Mutations in a minibinder designed against a YbjN domain-containing protein

Target, a YbjN domain-containing protein from an Actinomycetes bacterium (possibly a single domain): MALWSQVSTLLASTTDFSRGELVNDALIKTLVATKNGRTQIVWVEHREDNLIFSSVVCKLEQVNLQALFGSKLMGTLTYGFGAVDDYLVLRHVASLKNLDINELAEPLMALAYLADTLEEAIVGGDAY

Starting binder, 83 residues: SDILEELQKRFRSKMKKFRELFDKWLKSRESSSKGKKDKNKDKDDDSDDSSKDSFDEEFKKLMRSIDNDMEAMAIALKYLLKA

The binder's two helices lie across a largely helical site. A nonpolar stretch, including target F17, L73, M109, Y113 and L114, is bordered by polar and charged residues such as target K35, T76, N102 and E120. All structures and outcomes here come from computation, with nothing measured. Each mutant alters the binder and is compared with the reference, the best design so far, which is initially the starting sequence.

1. F11E changes a helix 1 phenylalanine that rests against target A110, Y113 and L114. The mutant ranks far lower. The model finds no reliable binding mode, probably because a carboxylate is costly to bury in this nonpolar patch.

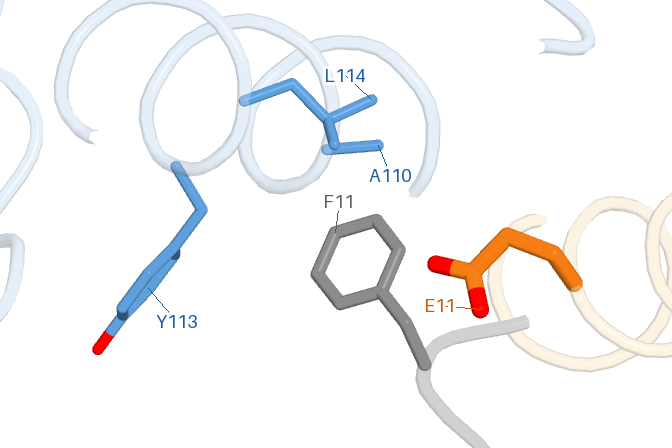
F11E overlaid on the reference pose near target A110, Y113 and L114, with the old side chain gray, the new one orange and target residues blue. Each close-up shows one of several predicted models, with close polar atoms joined by dashes; a bond that most other predictions lack is treated as absent in the text.

2. M73H replaces a helix 2 methionine that touches target T117. This is expected to reduce affinity. No dependable pose emerges, and the rigid, polar imidazole may suit the space less well than an aliphatic chain.

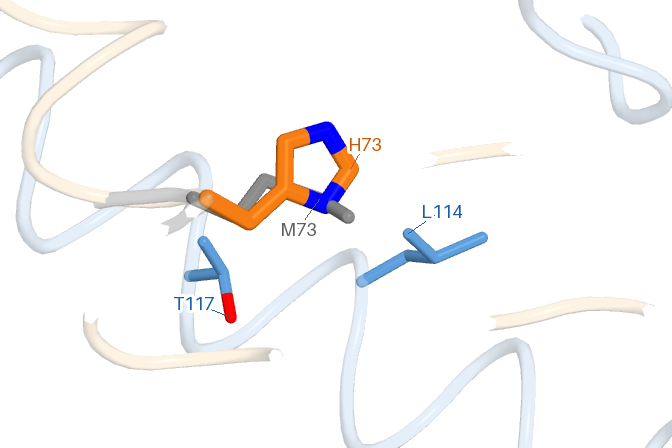
M73H with target L114 and T117.

3. F11L puts leucine in place of the ring contacting target A110, Y113 and L114. By the model, binding is much less likely. The complex is uncertain, suggesting that hydrophobicity is insufficient without the ring's size or flat shape.

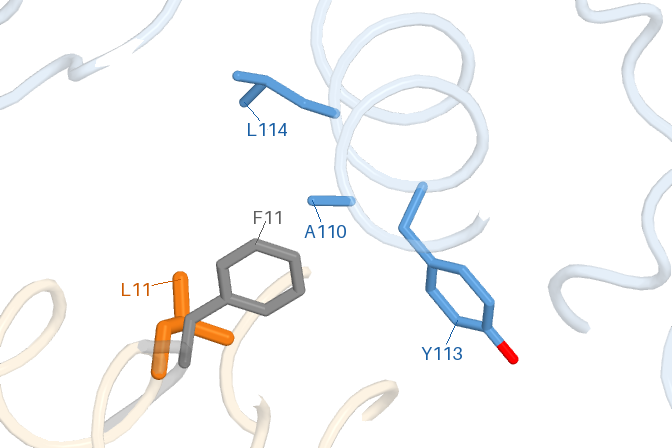
F11L with target A110, Y113 and L114.

4. L81E alters the end of helix 2, where leucine meets target L68 and I122. A large loss of affinity is predicted. The binder cannot be placed with confidence, plausibly because a charge now faces aliphatic side chains.

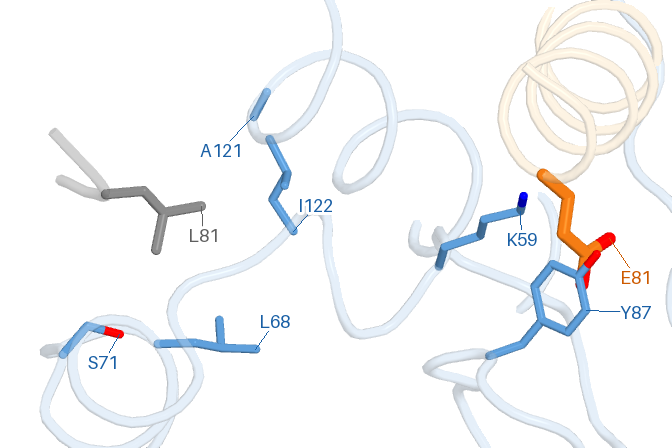
L81E overlaid on the reference pose, with target residues including L68, S71, A121 and I122.

5. E5M exchanges a helix 1 glutamate lying against target T76. The ranking is essentially unchanged, and the reference stays. Methionine makes the same contact, so the charge seems to matter little.

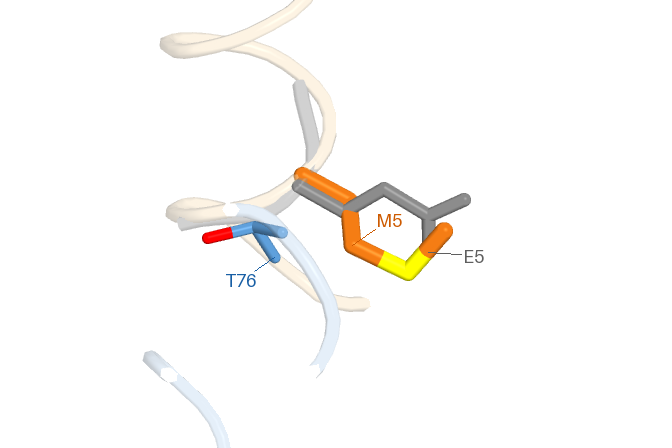
E5M with target T76.

6. L26D substitutes a helix 1 leucine in contact with target L10, I101 and N102. The mutant ranks well below the reference. Its pose is unresolved; short, charged aspartate is presumably a poor partner for the target's leucine and isoleucine.

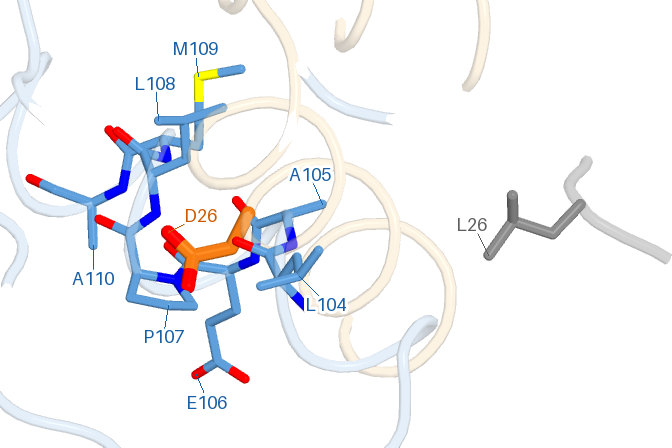
L26D overlaid on the reference pose, with target L104 through A110.

7. D23K reverses the charge of a helix 1 residue that touches and hydrogen-bonds to target N102. The mutation is expected to enhance affinity and enters the reference. Lysine still lies against N102 but lacks the hydrogen bond, so the contacts do not explain the gain. A positive charge may be more welcome near acidic target E103 and E106.

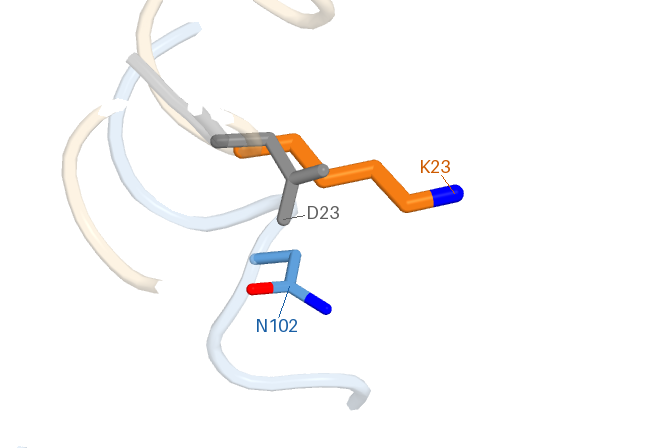
D23K with target N102.

8. L26Y places an aromatic ring where leucine now touches target L10 and N102. Predicted affinity falls sharply. Tyrosine meets target L10 and I101 but not N102, and distant binder A74 loses target E120. The larger side chain may nudge the whole binder out of position.

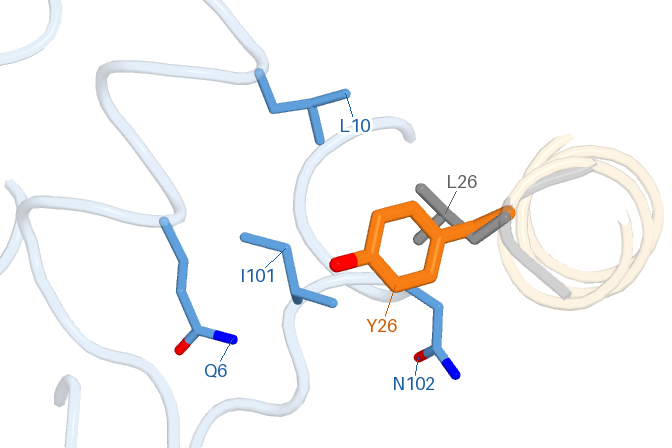
L26Y with target Q6, L10, I101 and N102.

9. F59M removes a helix 2 ring that leans on target F17. The mutant ranks about level with the reference and is not kept. Methionine has no consistent contact with the target, implying that this aromatic pairing contributes little.

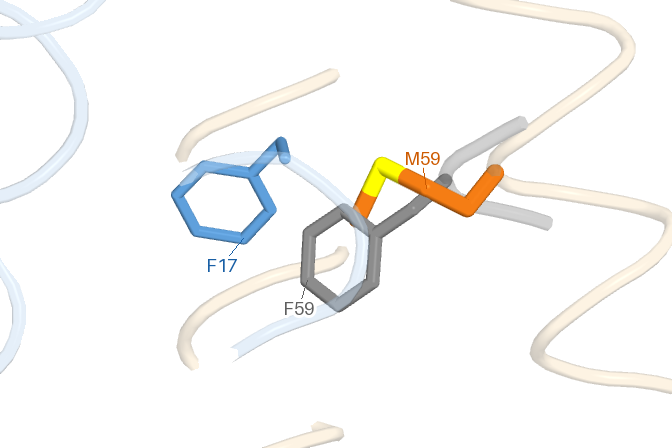
F59M with target F17.

10. F22I changes a helix 1 phenylalanine set among target L10, F17, N102 and A105. The model makes this mutant far less likely to bind. No trustworthy pose results. Isoleucine probably lacks the ring's reach, and its β-branching is less favorable in a helix.

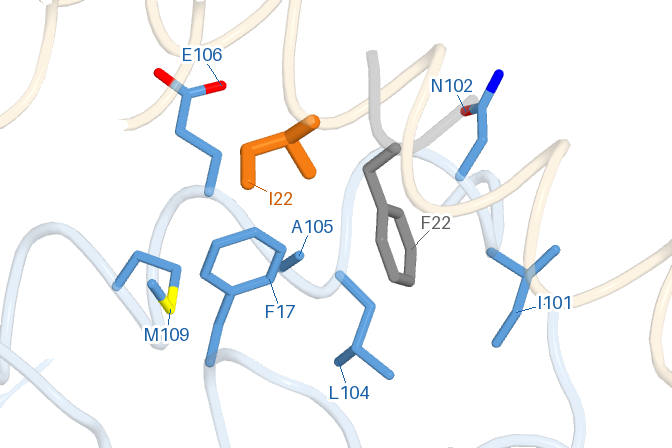
F22I with target residues including F17, N102, A105 and M109.

11. M70D replaces a helix 2 methionine spanning target K35, Y113, L114 and T117. It is expected to reduce affinity greatly. The model settles on no clear arrangement, and any attraction to K35 apparently cannot offset burying a charge and losing the long nonpolar chain.

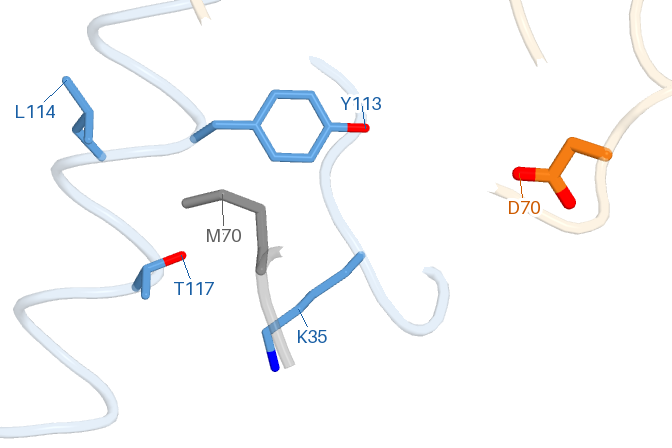
M70D overlaid on the reference pose, with target K35, Y113, L114 and T117.

12. F11M offers a flexible chain in place of the ring on target A110, Y113 and L114. This mutant ranks much lower and has no convincing pose. Together with the glutamate and leucine results, this suggests that the patch needs a broad aromatic face.

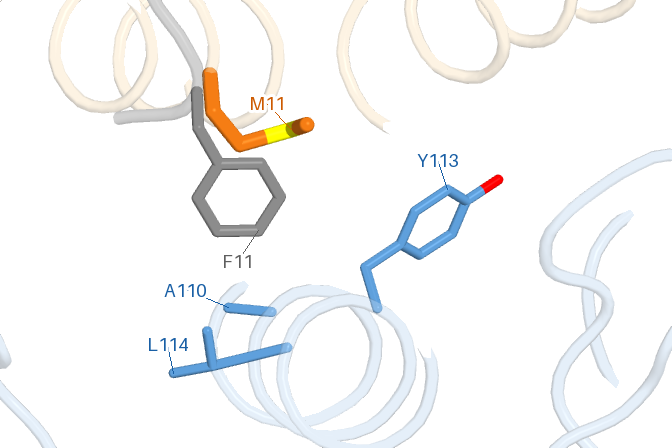
F11M with target A110, Y113 and L114.

13. M63F substitutes a helix 2 methionine touching target F17, M109 and Y113. The mutant ranks higher and becomes the reference, retaining D23K. Phenylalanine contacts target F17 and M109, though not Y113 in this model, while binder F18 and R19 gain contact with target E106. The ring may fill this hydrophobic space better and help seat helix 1.

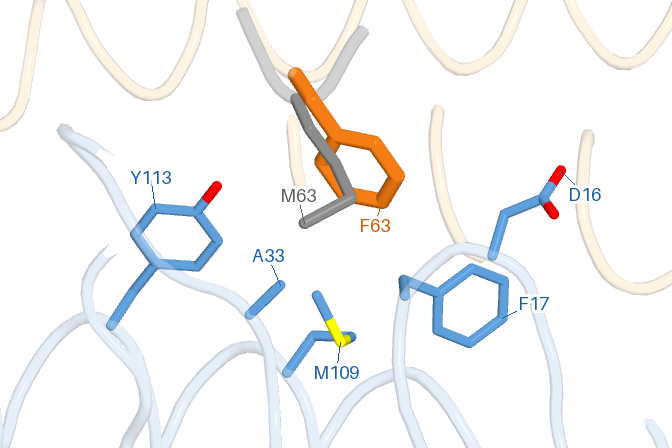
M63F with target D16, F17, A33, M109 and Y113.

14. E5A shortens the glutamate that rests on target T76. By the model, binding becomes less likely. Alanine only grazes T76, and a new hydrogen bond from binder S1 to target K72 does not compensate. Since methionine is tolerated here, length may matter more than charge.

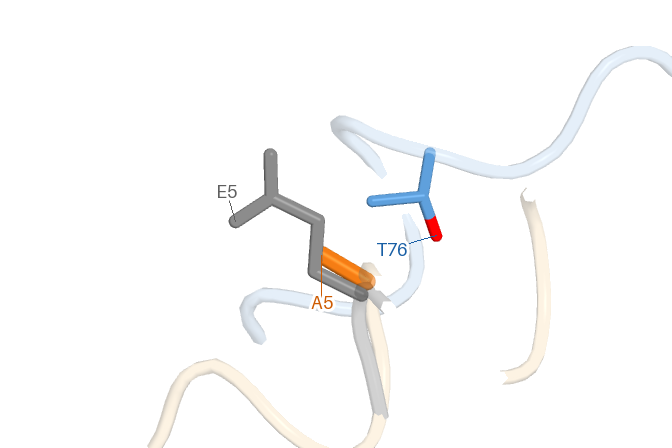
E5A with target T76.

15. Q8M changes a helix 1 glutamine that also contacts target T76. Affinity is predicted to rise, and the mutation joins D23K+M63F in the reference. Methionine keeps T76 and reaches target L114, probably extending the nonpolar cluster around binder F11. Binder R12 gains a further hydrogen bond to T76, while binder E5 loses its contact there.

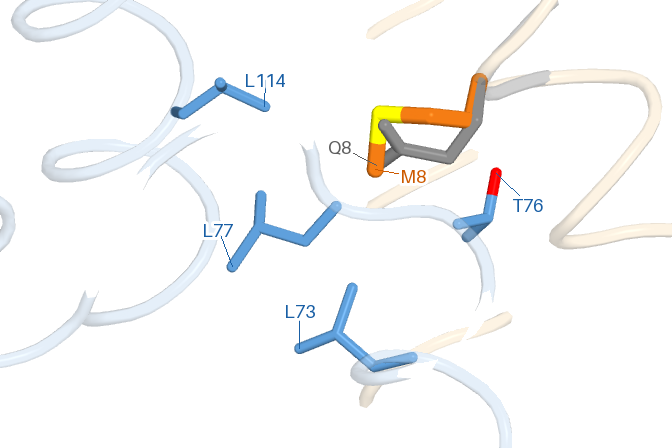
Q8M with target L73, T76, L77 and L114.

16. M73L puts leucine in place of the methionine against target T117. Expected affinity hardly moves, and methionine stays. Leucine preserves the contact. Binder S1 and L4 pick up target K72, but binder R12 loses its new hydrogen bond and binder L80 loses target L73. Either aliphatic side chain seems adequate, unlike histidine.

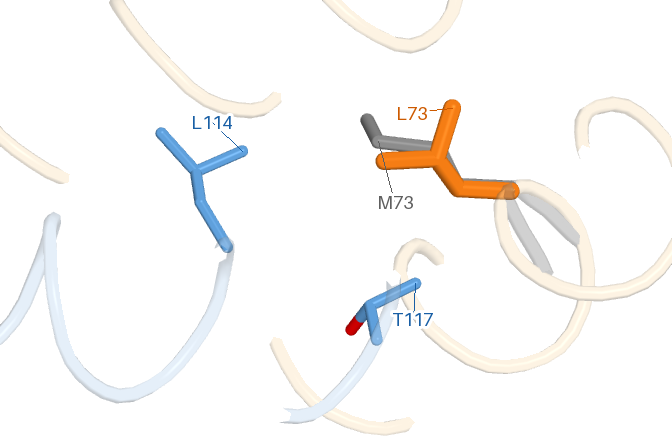
M73L with target L114 and T117.

17. A83N alters the binder's C-terminal residue, which has no persistent contact with the target. The mutant ranks alongside the reference and is not adopted. Asparagine also stays clear of the target, consistent with a position outside the interface.

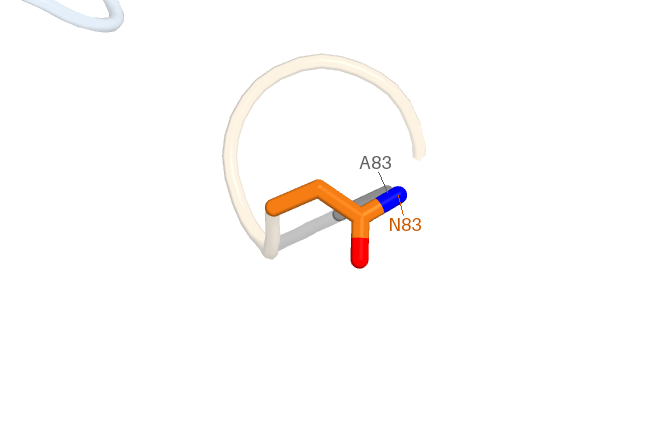
A83N, with no target residue near enough to be drawn.

18. F22Y adds a hydroxyl to the ring that now contacts target F17, N102 and A105. Binding is about as likely as before, by the model, and phenylalanine is retained. Tyrosine keeps F17 and A105 but not N102, suggesting that the ring supplies what matters.

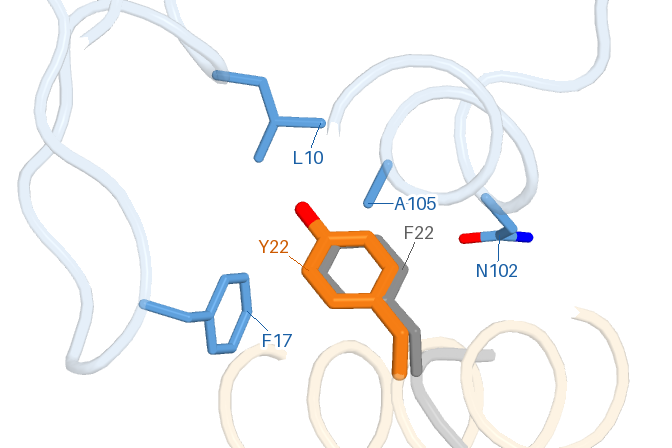
F22Y with target L10, F17, N102 and A105.

19. F22L trades that same ring, on target F17, N102 and A105, for leucine. A steep drop in affinity is expected. Leucine merely brushes A105, and binder K23, K78 and L80 lose target N102, E120 and L73, respectively. With isoleucine also disfavored and tyrosine tolerated, an aromatic ring here appears to steady the wider interface.

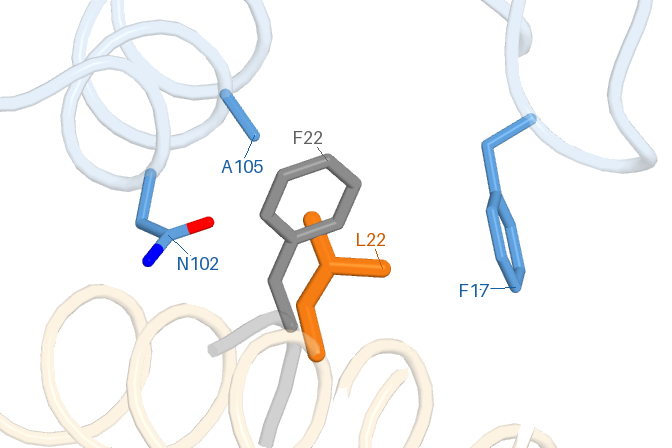
F22L with target F17, N102 and A105.

The best design overall is Q8M+D23K+M63F, which ranks far higher than the starting binder and has a confidently predicted interface.

Final sequence: SDILEELMKRFRSKMKKFRELFKKWLKSRESSSKGKKDKNKDKDDDSDDSSKDSFDEEFKKLFRSIDNDMEAMAIALKYLLKA

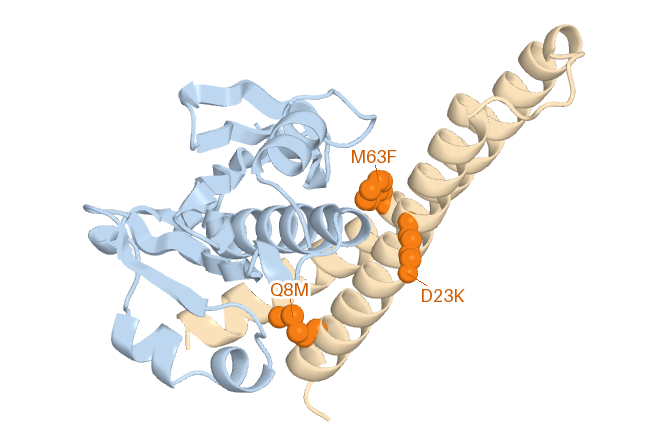
The final complex, with the target pale blue, the binder pale orange and the side chains that differ from the start as orange spheres.

For this target, the predictions favor extended nonpolar coverage anchored by aromatic rings. Binder position 11 prefers phenylalanine against target A110, Y113 and L114, and position 22 takes phenylalanine or tyrosine against target F17 and A105. Phenylalanine at 63, beside target F17 and M109, and methionine at 8, reaching target L114, each improve predicted binding. The models also favor keeping leucine at binder positions 26 and 81, methionine at 70, and methionine or leucine at 73.

At the rim, lysine is preferred to aspartate at binder position 23, and position 5 fares better with a long side chain than with alanine, at least alongside Q8. Positions 59 and 83 accept the substitutions tried. The final model also has salt bridges from binder D2, R19 and E71 to target K72, E106 and K35, respectively, although their contributions are untested. The predictions argue against acidic residues at binder positions 11, 26, 70 and 81, aliphatic replacements for the rings at 11 and 22, tyrosine at 26 and histidine at 73.